Mutating a minibinder against a DUF4123 domain-containing protein

The target is a DUF4123 domain-containing protein from Burkholderiaceae.

Target sequence: MATRFQIQDPRHRTPAWVDDYPADAVEQLLSALPPLDVYALVDNAYDTDFAHRLRRRFPDMPPRSLYAGRYEGPGLDEIAPTLMRLPDAPAERRTRLDFLLQETSGKPMLSFLHANAPAADPLTHLCNQMEAVDHEGTAFLIRLADTNALDAVLQVFNDAQRQRFLSDTQWWCFRRDGSLRHASHATGGGGDAESTPYRCTAAQMQQLEALARPGAMLNLVQNSPHIFGDLTGLPSQAYECIRMALQAIEPGNPTHDAVALRLIASALNEAGLLQHAA

Starting minibinder sequence: MSSSRARLVVHVKSDDPAELARALARALREFLRLFPDALYVRFRRDKKILYLEGPNGGPPSRDDDDDETFDVRD

In silico complex, binder last:
Amino acid sequence: MATRFQIQDPRHRTPAWVDDYPADAVEQLLSALPPLDVYALVDNAYDTDFAHRLRRRFPDMPPRSLYAGRYEGPGLDEIAPTLMRLPDAPAERRTRLDFLLQETSGKPMLSFLHANAPAADPLTHLCNQMEAVDHEGTAFLIRLADTNALDAVLQVFNDAQRQRFLSDTQWWCFRRDGSLRHASHATGGGGDAESTPYRCTAAQMQQLEALARPGAMLNLVQNSPHIFGDLTGLPSQAYECIRMALQAIEPGNPTHDAVALRLIASALNEAGLLQHAA
Amino acid sequence: MSSSRARLVVHVKSDDPAELARALARALREFLRLFPDALYVRFRRDKKILYLEGPNGGPPSRDDDDDETFDVRD
């Protein structure tokens, strides 16, 4: 049965979900991933108990925090992105992939990485890619283990920034619709300073805001069933419907929220993605 | 209708760097518990107020009553 939206505790915002992984996701990954030196990257903010379950089930695959040694404080280890090395042997790799997919399905929290240099460990590289400043000099943290954030950042970065981010690495993750994505950059070599924050222009920040808007609207609709009715179907169907509706509104004009919400509700109803509760 | 703004307002009572770092860590943890799908987290400070904002936050709103607040003690 396809993943469905859930009504959550009203004291917490329900995040916009992604589709469950395809039934053959393990086979797709075993076919696509390199035979050696593959890592899993997990965004624990989506499931603060995930690292505990992983350590208990597979103690040979300890999670390493991208925040360790850079950011300190109580509770950060529960939400920090973590990197885990997968076993190289196919049978052992399959059992870890089964677990990872089962425990993260429906959430945009799992990526796979390979550094092209022999036996390279991507931890330090990833740690250096988390920090940015906007056009006003305000610091922000890139959530690179969130696969929706990864997709947005790779679209917004210019070629030099994308080349730095991908460097000599390859990335695999599942898109909102469950399709497998691969990202890499043809030329090797790191950026000029791996620890220097990215600098984003006003136009790049505007693009990030625009890319974030369909998910924000989906979250609002999901959390407001008394106004819109209950979302049905797949999360990717609702997301795409909302994205298309927003794109039809005057492009580059984000000031029409009331109009946008009415168009979104109309588009979702026409697509059969809303229904009233019994 | 509830606000979709991804914003957390934190009152910080100390200028000690170690206490500020702990306050920021607790604020980040709470922000991500509330808004796990924020594509990024922006950190702004105005005197004793620390703002954590996601992309939905957009330009500052004059209606701060919609903001979630979180006092940090030391």

Every structure here is predicted, and every binding outcome is inferred from those structures rather than measured.

The first design makes the binder loop mutations D37P, P59S and P60L. D37 rests against target Y46, while neither proline has a lasting contact. In this variant, the binder's predicted hold on the target is much weaker. The binder shifts, P37 only grazes target Y46, R143, D146 and N219, and L60 reaches target L220. Proline may restrict the loop at 37 unfavorably, though the three effects cannot be separated. The starting sequence remains the baseline.

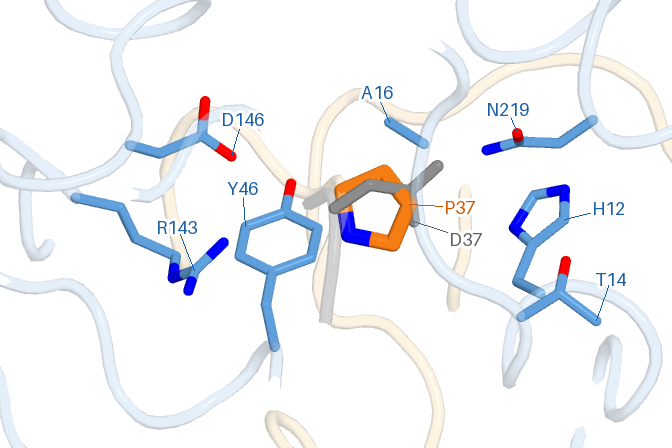
D37P near target Y46, R143, D146 and N219, with the old side chain gray, the new one orange and target residues blue. Only one of the repeated predictions is pictured each time, with dashes for its possible hydrogen bonds; the text follows the consensus of the predictions, so the two can differ.

The second design pairs S4L with R29V. S4 lies against target L220, and R29, on the binder's first helix, touches target G75 and I79 and forms a salt bridge with E78. Given these mutations, the variant is expected to roughly equal the baseline in binding. L4 meets target M217, L220 and D257, and V29 meets G75, L76 and I79. Added nonpolar contact may offset the lost salt bridge. Neither mutation is kept.

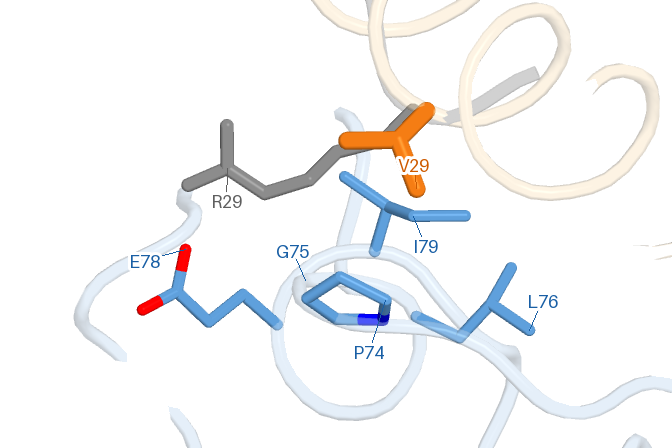
R29V beside target G75, L76, E78 and I79.

P36R and L39K alter the loop leading into the binder's second strand. P36 touches target Y46 and hydrogen-bonds through its backbone to Y46 and R143, while L39 sits against target N148, A149 and A212. The pair sharply weakens predicted affinity. The variant has no reliable placement, so any reason is tentative, but two new positive charges may be unwelcome near target R143.

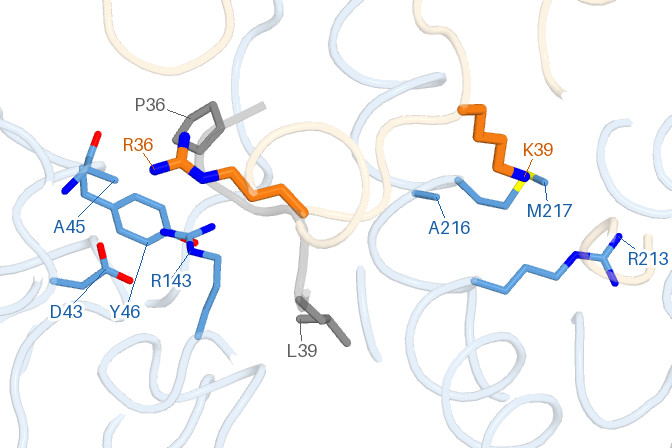
P36R and L39K overlaid on the baseline pose, near target Y46, R143 and R213.

The fourth design combines P36F with Y40F. P36 holds its place by target Y46 and R143, and Y40, on the second strand, lies against target F140, M205 and L208 and hydrogen-bonds to E209. Computed binding is far weaker. The binder takes a different pose, with F36 on target M205, L208 and E209, and F40 on F140, I142, A149, V153 and L208. The new ring at 36 may compete for the patch that Y40 normally covers.

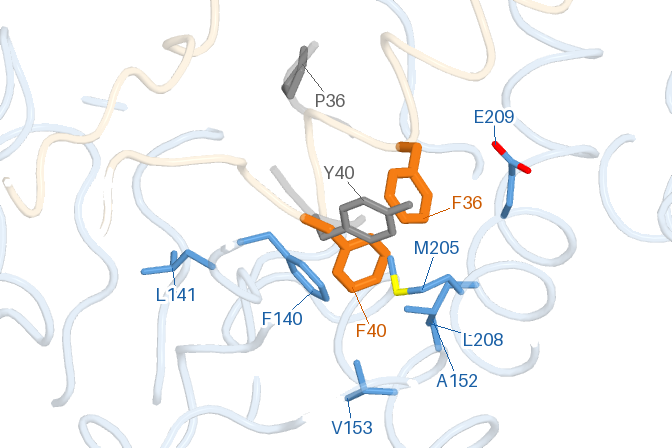
P36F and Y40F with target F140, M205, L208 and E209.

Next come A25D and L39Q. A25, on the first helix, touches target G73 and L76, and L39 touches target N148, A149 and A212. For binding, the pair is predicted to be beneficial. D25 contacts target Y71 and E72 and hydrogen-bonds to the E72 backbone. Q39 keeps the leucine's neighbors and adds a main-chain hydrogen bond with target R143. Binder L28 also gains target Y71 and L141, though P36 loses its bond to target Y46. The new bonds plausibly seat the helix and strand better, but neither mutation can be credited alone. This design becomes the baseline.

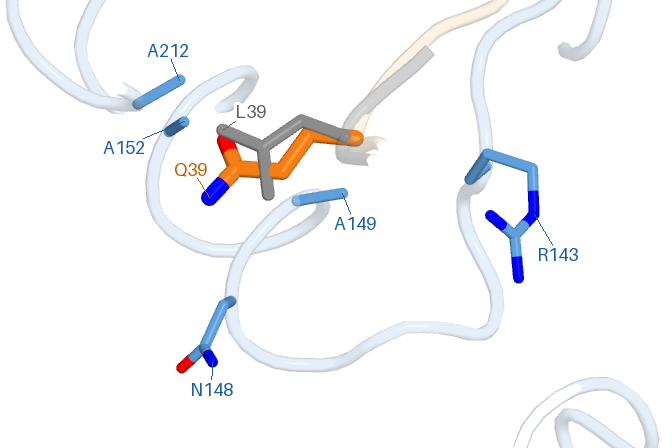
L39Q among target R143, N148, A149 and A212.

The sixth design introduces D37L, V41W and N56H. In the new baseline, D37 touches target W17 and Y46 and hydrogen-bonds to W17, V41 pairs its backbone with target L141, and N56 brushes target E209. If these mutations are made, binding is expected to be much poorer. No dependable pose emerges. Tryptophan may be too bulky to let the strands pair, and leucine cannot make aspartate's side-chain hydrogen bonds.

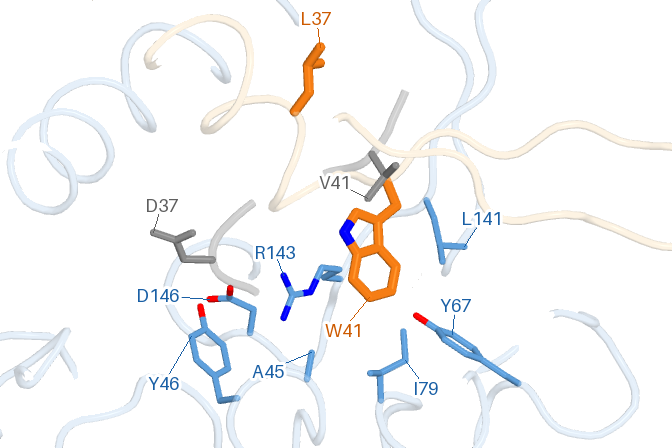
V41W and D37L with target Y46, I79, L141 and R143.

F43R and G58M follow. F43, on the second strand, bonds to the backbone of target A139 and leans on L141, whereas loop residue G58 has no regular partner. In this variant, the modelled hold on the target is far weaker. Its placement is uncertain. A likely cause is the exchange of an aromatic ring for a charge beside the nonpolar target L141, although losing a flexible glycine could also matter.

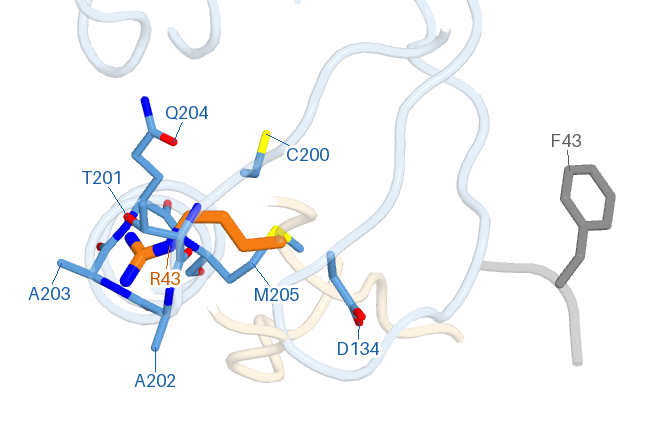
F43R overlaid on the baseline pose, with target D134, A202 and M205.

The eighth design carries S4N, D25R and L32E. S4 now touches target A216, D25 engages target Y71 and E72, and L32, further along the helix, lies on target I79 and R143. Given these changes, the variant is expected to fall far short of the baseline in binding. It finds no convincing pose. Arginine probably cannot reproduce the aspartate's bond to the target E72 backbone, and glutamate would put a charge against target I79.

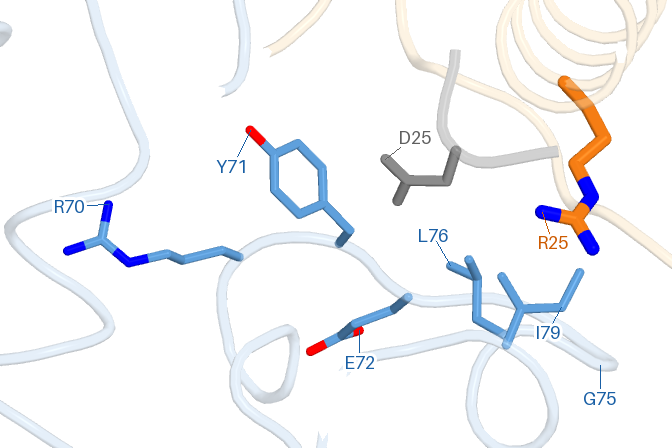
D25R overlaid on the baseline pose, near target R70, Y71 and E72.

The ninth design joins Y40L to G58K. Y40 covers target F140, M205 and L208, and G58 makes no stable contact. These mutations greatly reduce predicted affinity, and the binder's position is unresolved. Since only Y40 has steady target partners, the simplest inference is that leucine cannot replace its broad ring, though G58K may contribute.

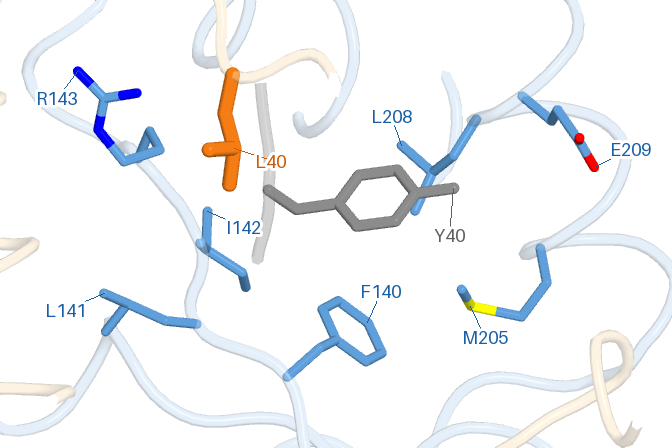
Y40L overlaid on the baseline pose, with target F140, M205 and L208.

Q39V, Y40M and R44T change the second strand and its approach. Q39 bonds to the backbone of target R143, Y40 occupies the patch around target F140, and R44 skims target T138. Computed binding is much weaker, with no trustworthy pose. Methionine is nonpolar but flexible, and may cover the patch less well than a flat ring. Valine's branching could also disturb the backbone at 39.

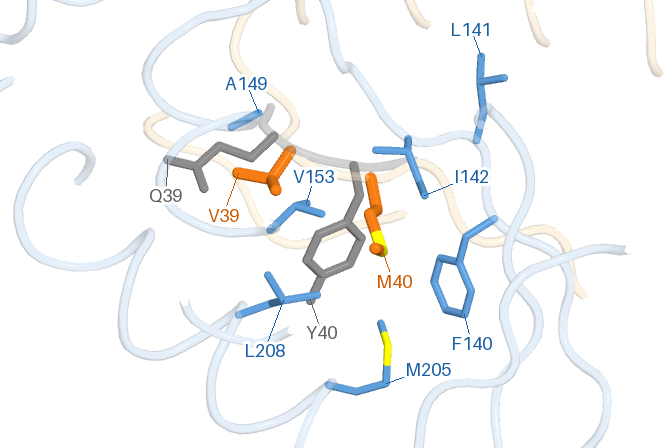
Q39V and Y40M with target F140, A149, M205 and L208.

The eleventh design makes R29V, P59S and E68F. R29 touches target G75, L76 and I79 and hydrogen-bonds to the G75 backbone. P59, in a loop, and E68, on the fourth strand, have no persistent target contacts. The combination is predicted to benefit binding. V29 keeps the same neighbors without the hydrogen bond, and S59 and F68 gain none. Elsewhere, binder R33 forms a salt bridge with target E78, and binder N56 bonds to the backbone of target E209, while M1 loses target L261 and D25 lies less closely against target E72. Removing R29 may leave E78 available to R33. However, R29V gives no predicted gain in the second design, and the other mutations could act through the fold, so credit stays unassigned. All three enter the baseline.

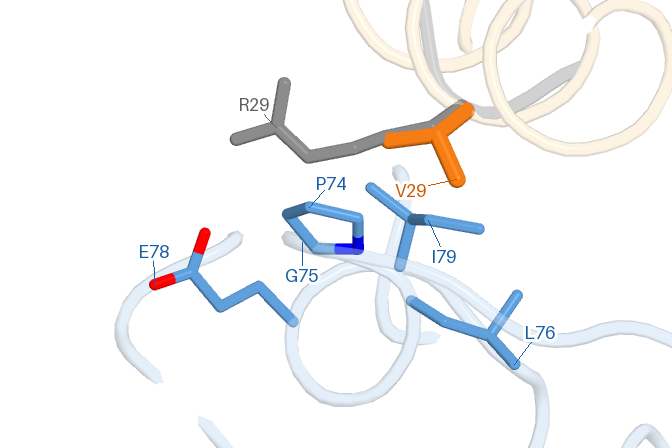
R29V with target P74, G75, L76, E78 and I79.

The twelfth design combines M1D and Y40S. M1 touches target L220, and Y40 still covers target F140, M205 and L208. If both mutations are made, predicted binding is far poorer. No pose is well supported. Serine retains a hydroxyl but is probably too small for the tyrosine's patch, and aspartate is a poor chemical match for target L220.

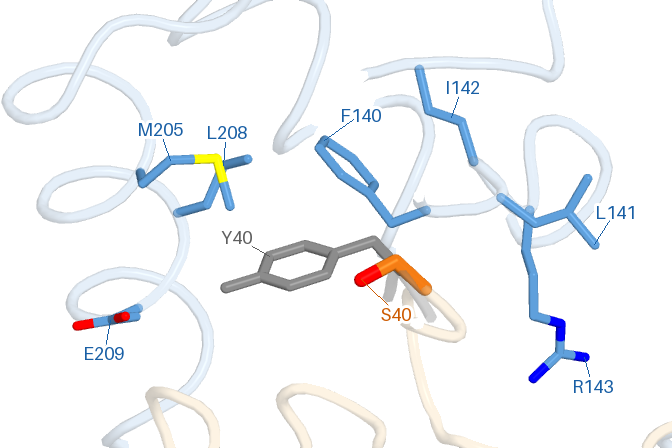
Y40S beside target F140, M205, L208 and E209.

S4L and D37P are next tried together. S4 touches target L220, and D37 now sits against target A16 and Y46. In this variant, the predicted hold on the target is weaker. L4 adds target M217, but the binder shifts and P37 moves to target W17 and N219. Binder Y40 loses target L208, and N56 loses its bond to target E209. Proline is the likelier cause, since the second design tolerates S4L.

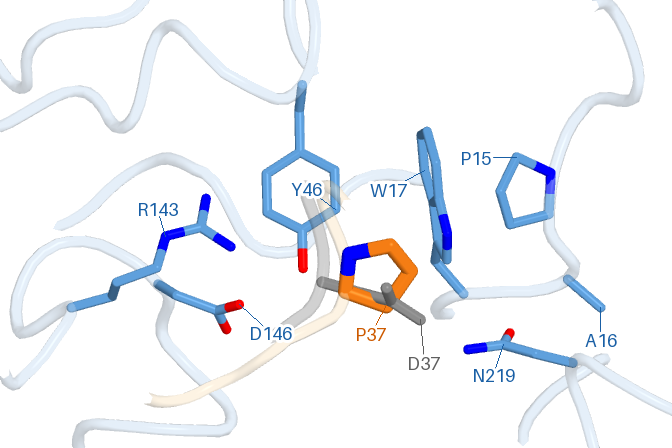
D37P among target A16, W17, Y46 and N219.

The fourteenth design has D37P, Y40W and P60L. D37 contacts target A16 and Y46, Y40 contacts target F140, M205 and L208, and P60 has no steady partner. Given these mutations, binding is expected to fall far below the baseline's. The pose shifts, P37 meets target W17, and L60 stays unengaged. W40 touches target F140 and E209 but not M205 or L208, suggesting that a larger ring fits the patch less well. The proline may share the blame.

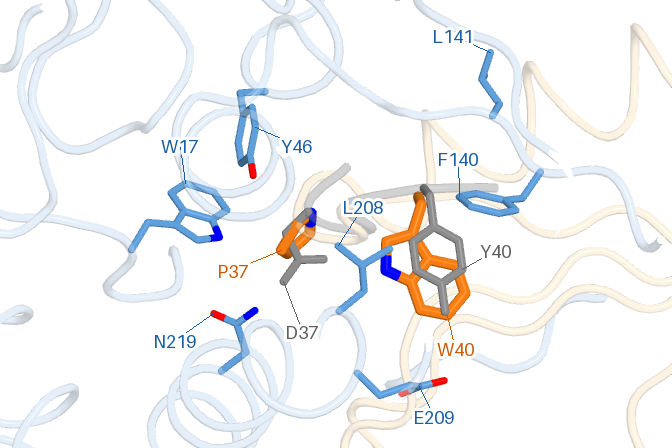
Y40W and D37P with target W17, Y46, F140 and E209.

The fifteenth design introduces S3L, A21R and T69I. S3 only brushes target D257, and neither A21 on the first helix nor T69 on the fourth strand has a regular contact. These mutations leave predicted affinity about as it is. L3 reaches target M217 and L220, R21 bonds to the backbone of target R70, and I69 gains no partner. The binder shifts, however, parting S4 from target L220 and breaking the bond from N56 to target E209. Gains and losses may cancel, and the baseline stands.

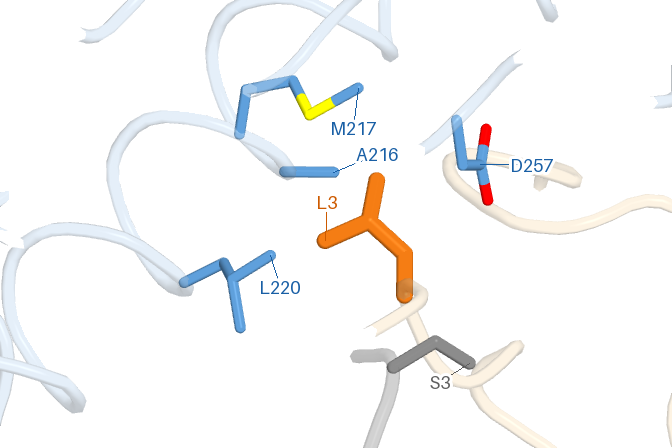
S3L near target A216, M217, L220 and D257.

The best design overall is the eleventh, which carries A25D, R29V, L39Q, P59S and E68F. It is predicted to bind far better than the start, with a confidently modelled interface.

Final sequence: MSSSRARLVVHVKSDDPAELARALDRALVEFLRLFPDAQYVRFRRDKKILYLEGPNGGSPSRDDDDDFTFDVRD

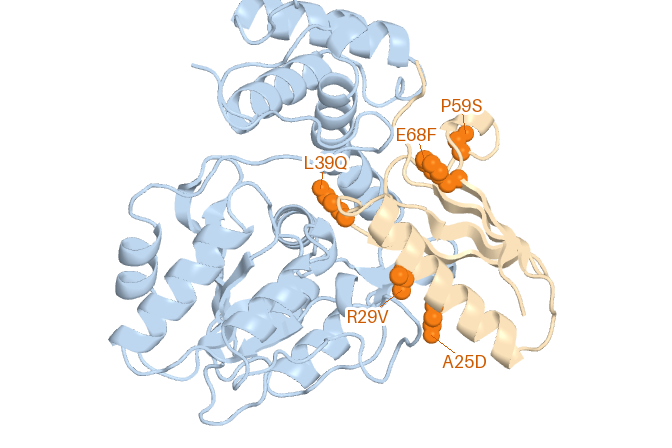
The final complex, with the target pale blue, the binder pale orange and side chains that differ from the start as orange spheres.

The predictions favor a binder whose residues 39, 41 and 43 pair their backbones with target R143, L141 and A139. Along that stretch, the preferred side chains are glutamine at 39, tyrosine at 40 over target F140, M205 and L208, a compact valine at 41, and phenylalanine at 43 against target L141. Binder R42, never varied, forms a salt bridge with target D134. Every design replacing Y40 is predicted to bind far worse, although each also carries other mutations.

On the binder helix, the favored arrangement has aspartate at 25 bonding to the target E72 backbone, nonpolar residues at 28, 29 and 32 facing target Y71, L76, I79 and L141, and arginine at 33 opposite target E78. The connecting loop does best with P36 and D37 beside target Y46.

The predictions argue against proline at 37, large residues at 36 or 41, and new charges at 32, 39 or 43, with the caution that no mutation is tested alone. Leucine at 3 or 4 adds contact around target M217 and L220, but brings no predicted gain in the combinations tried.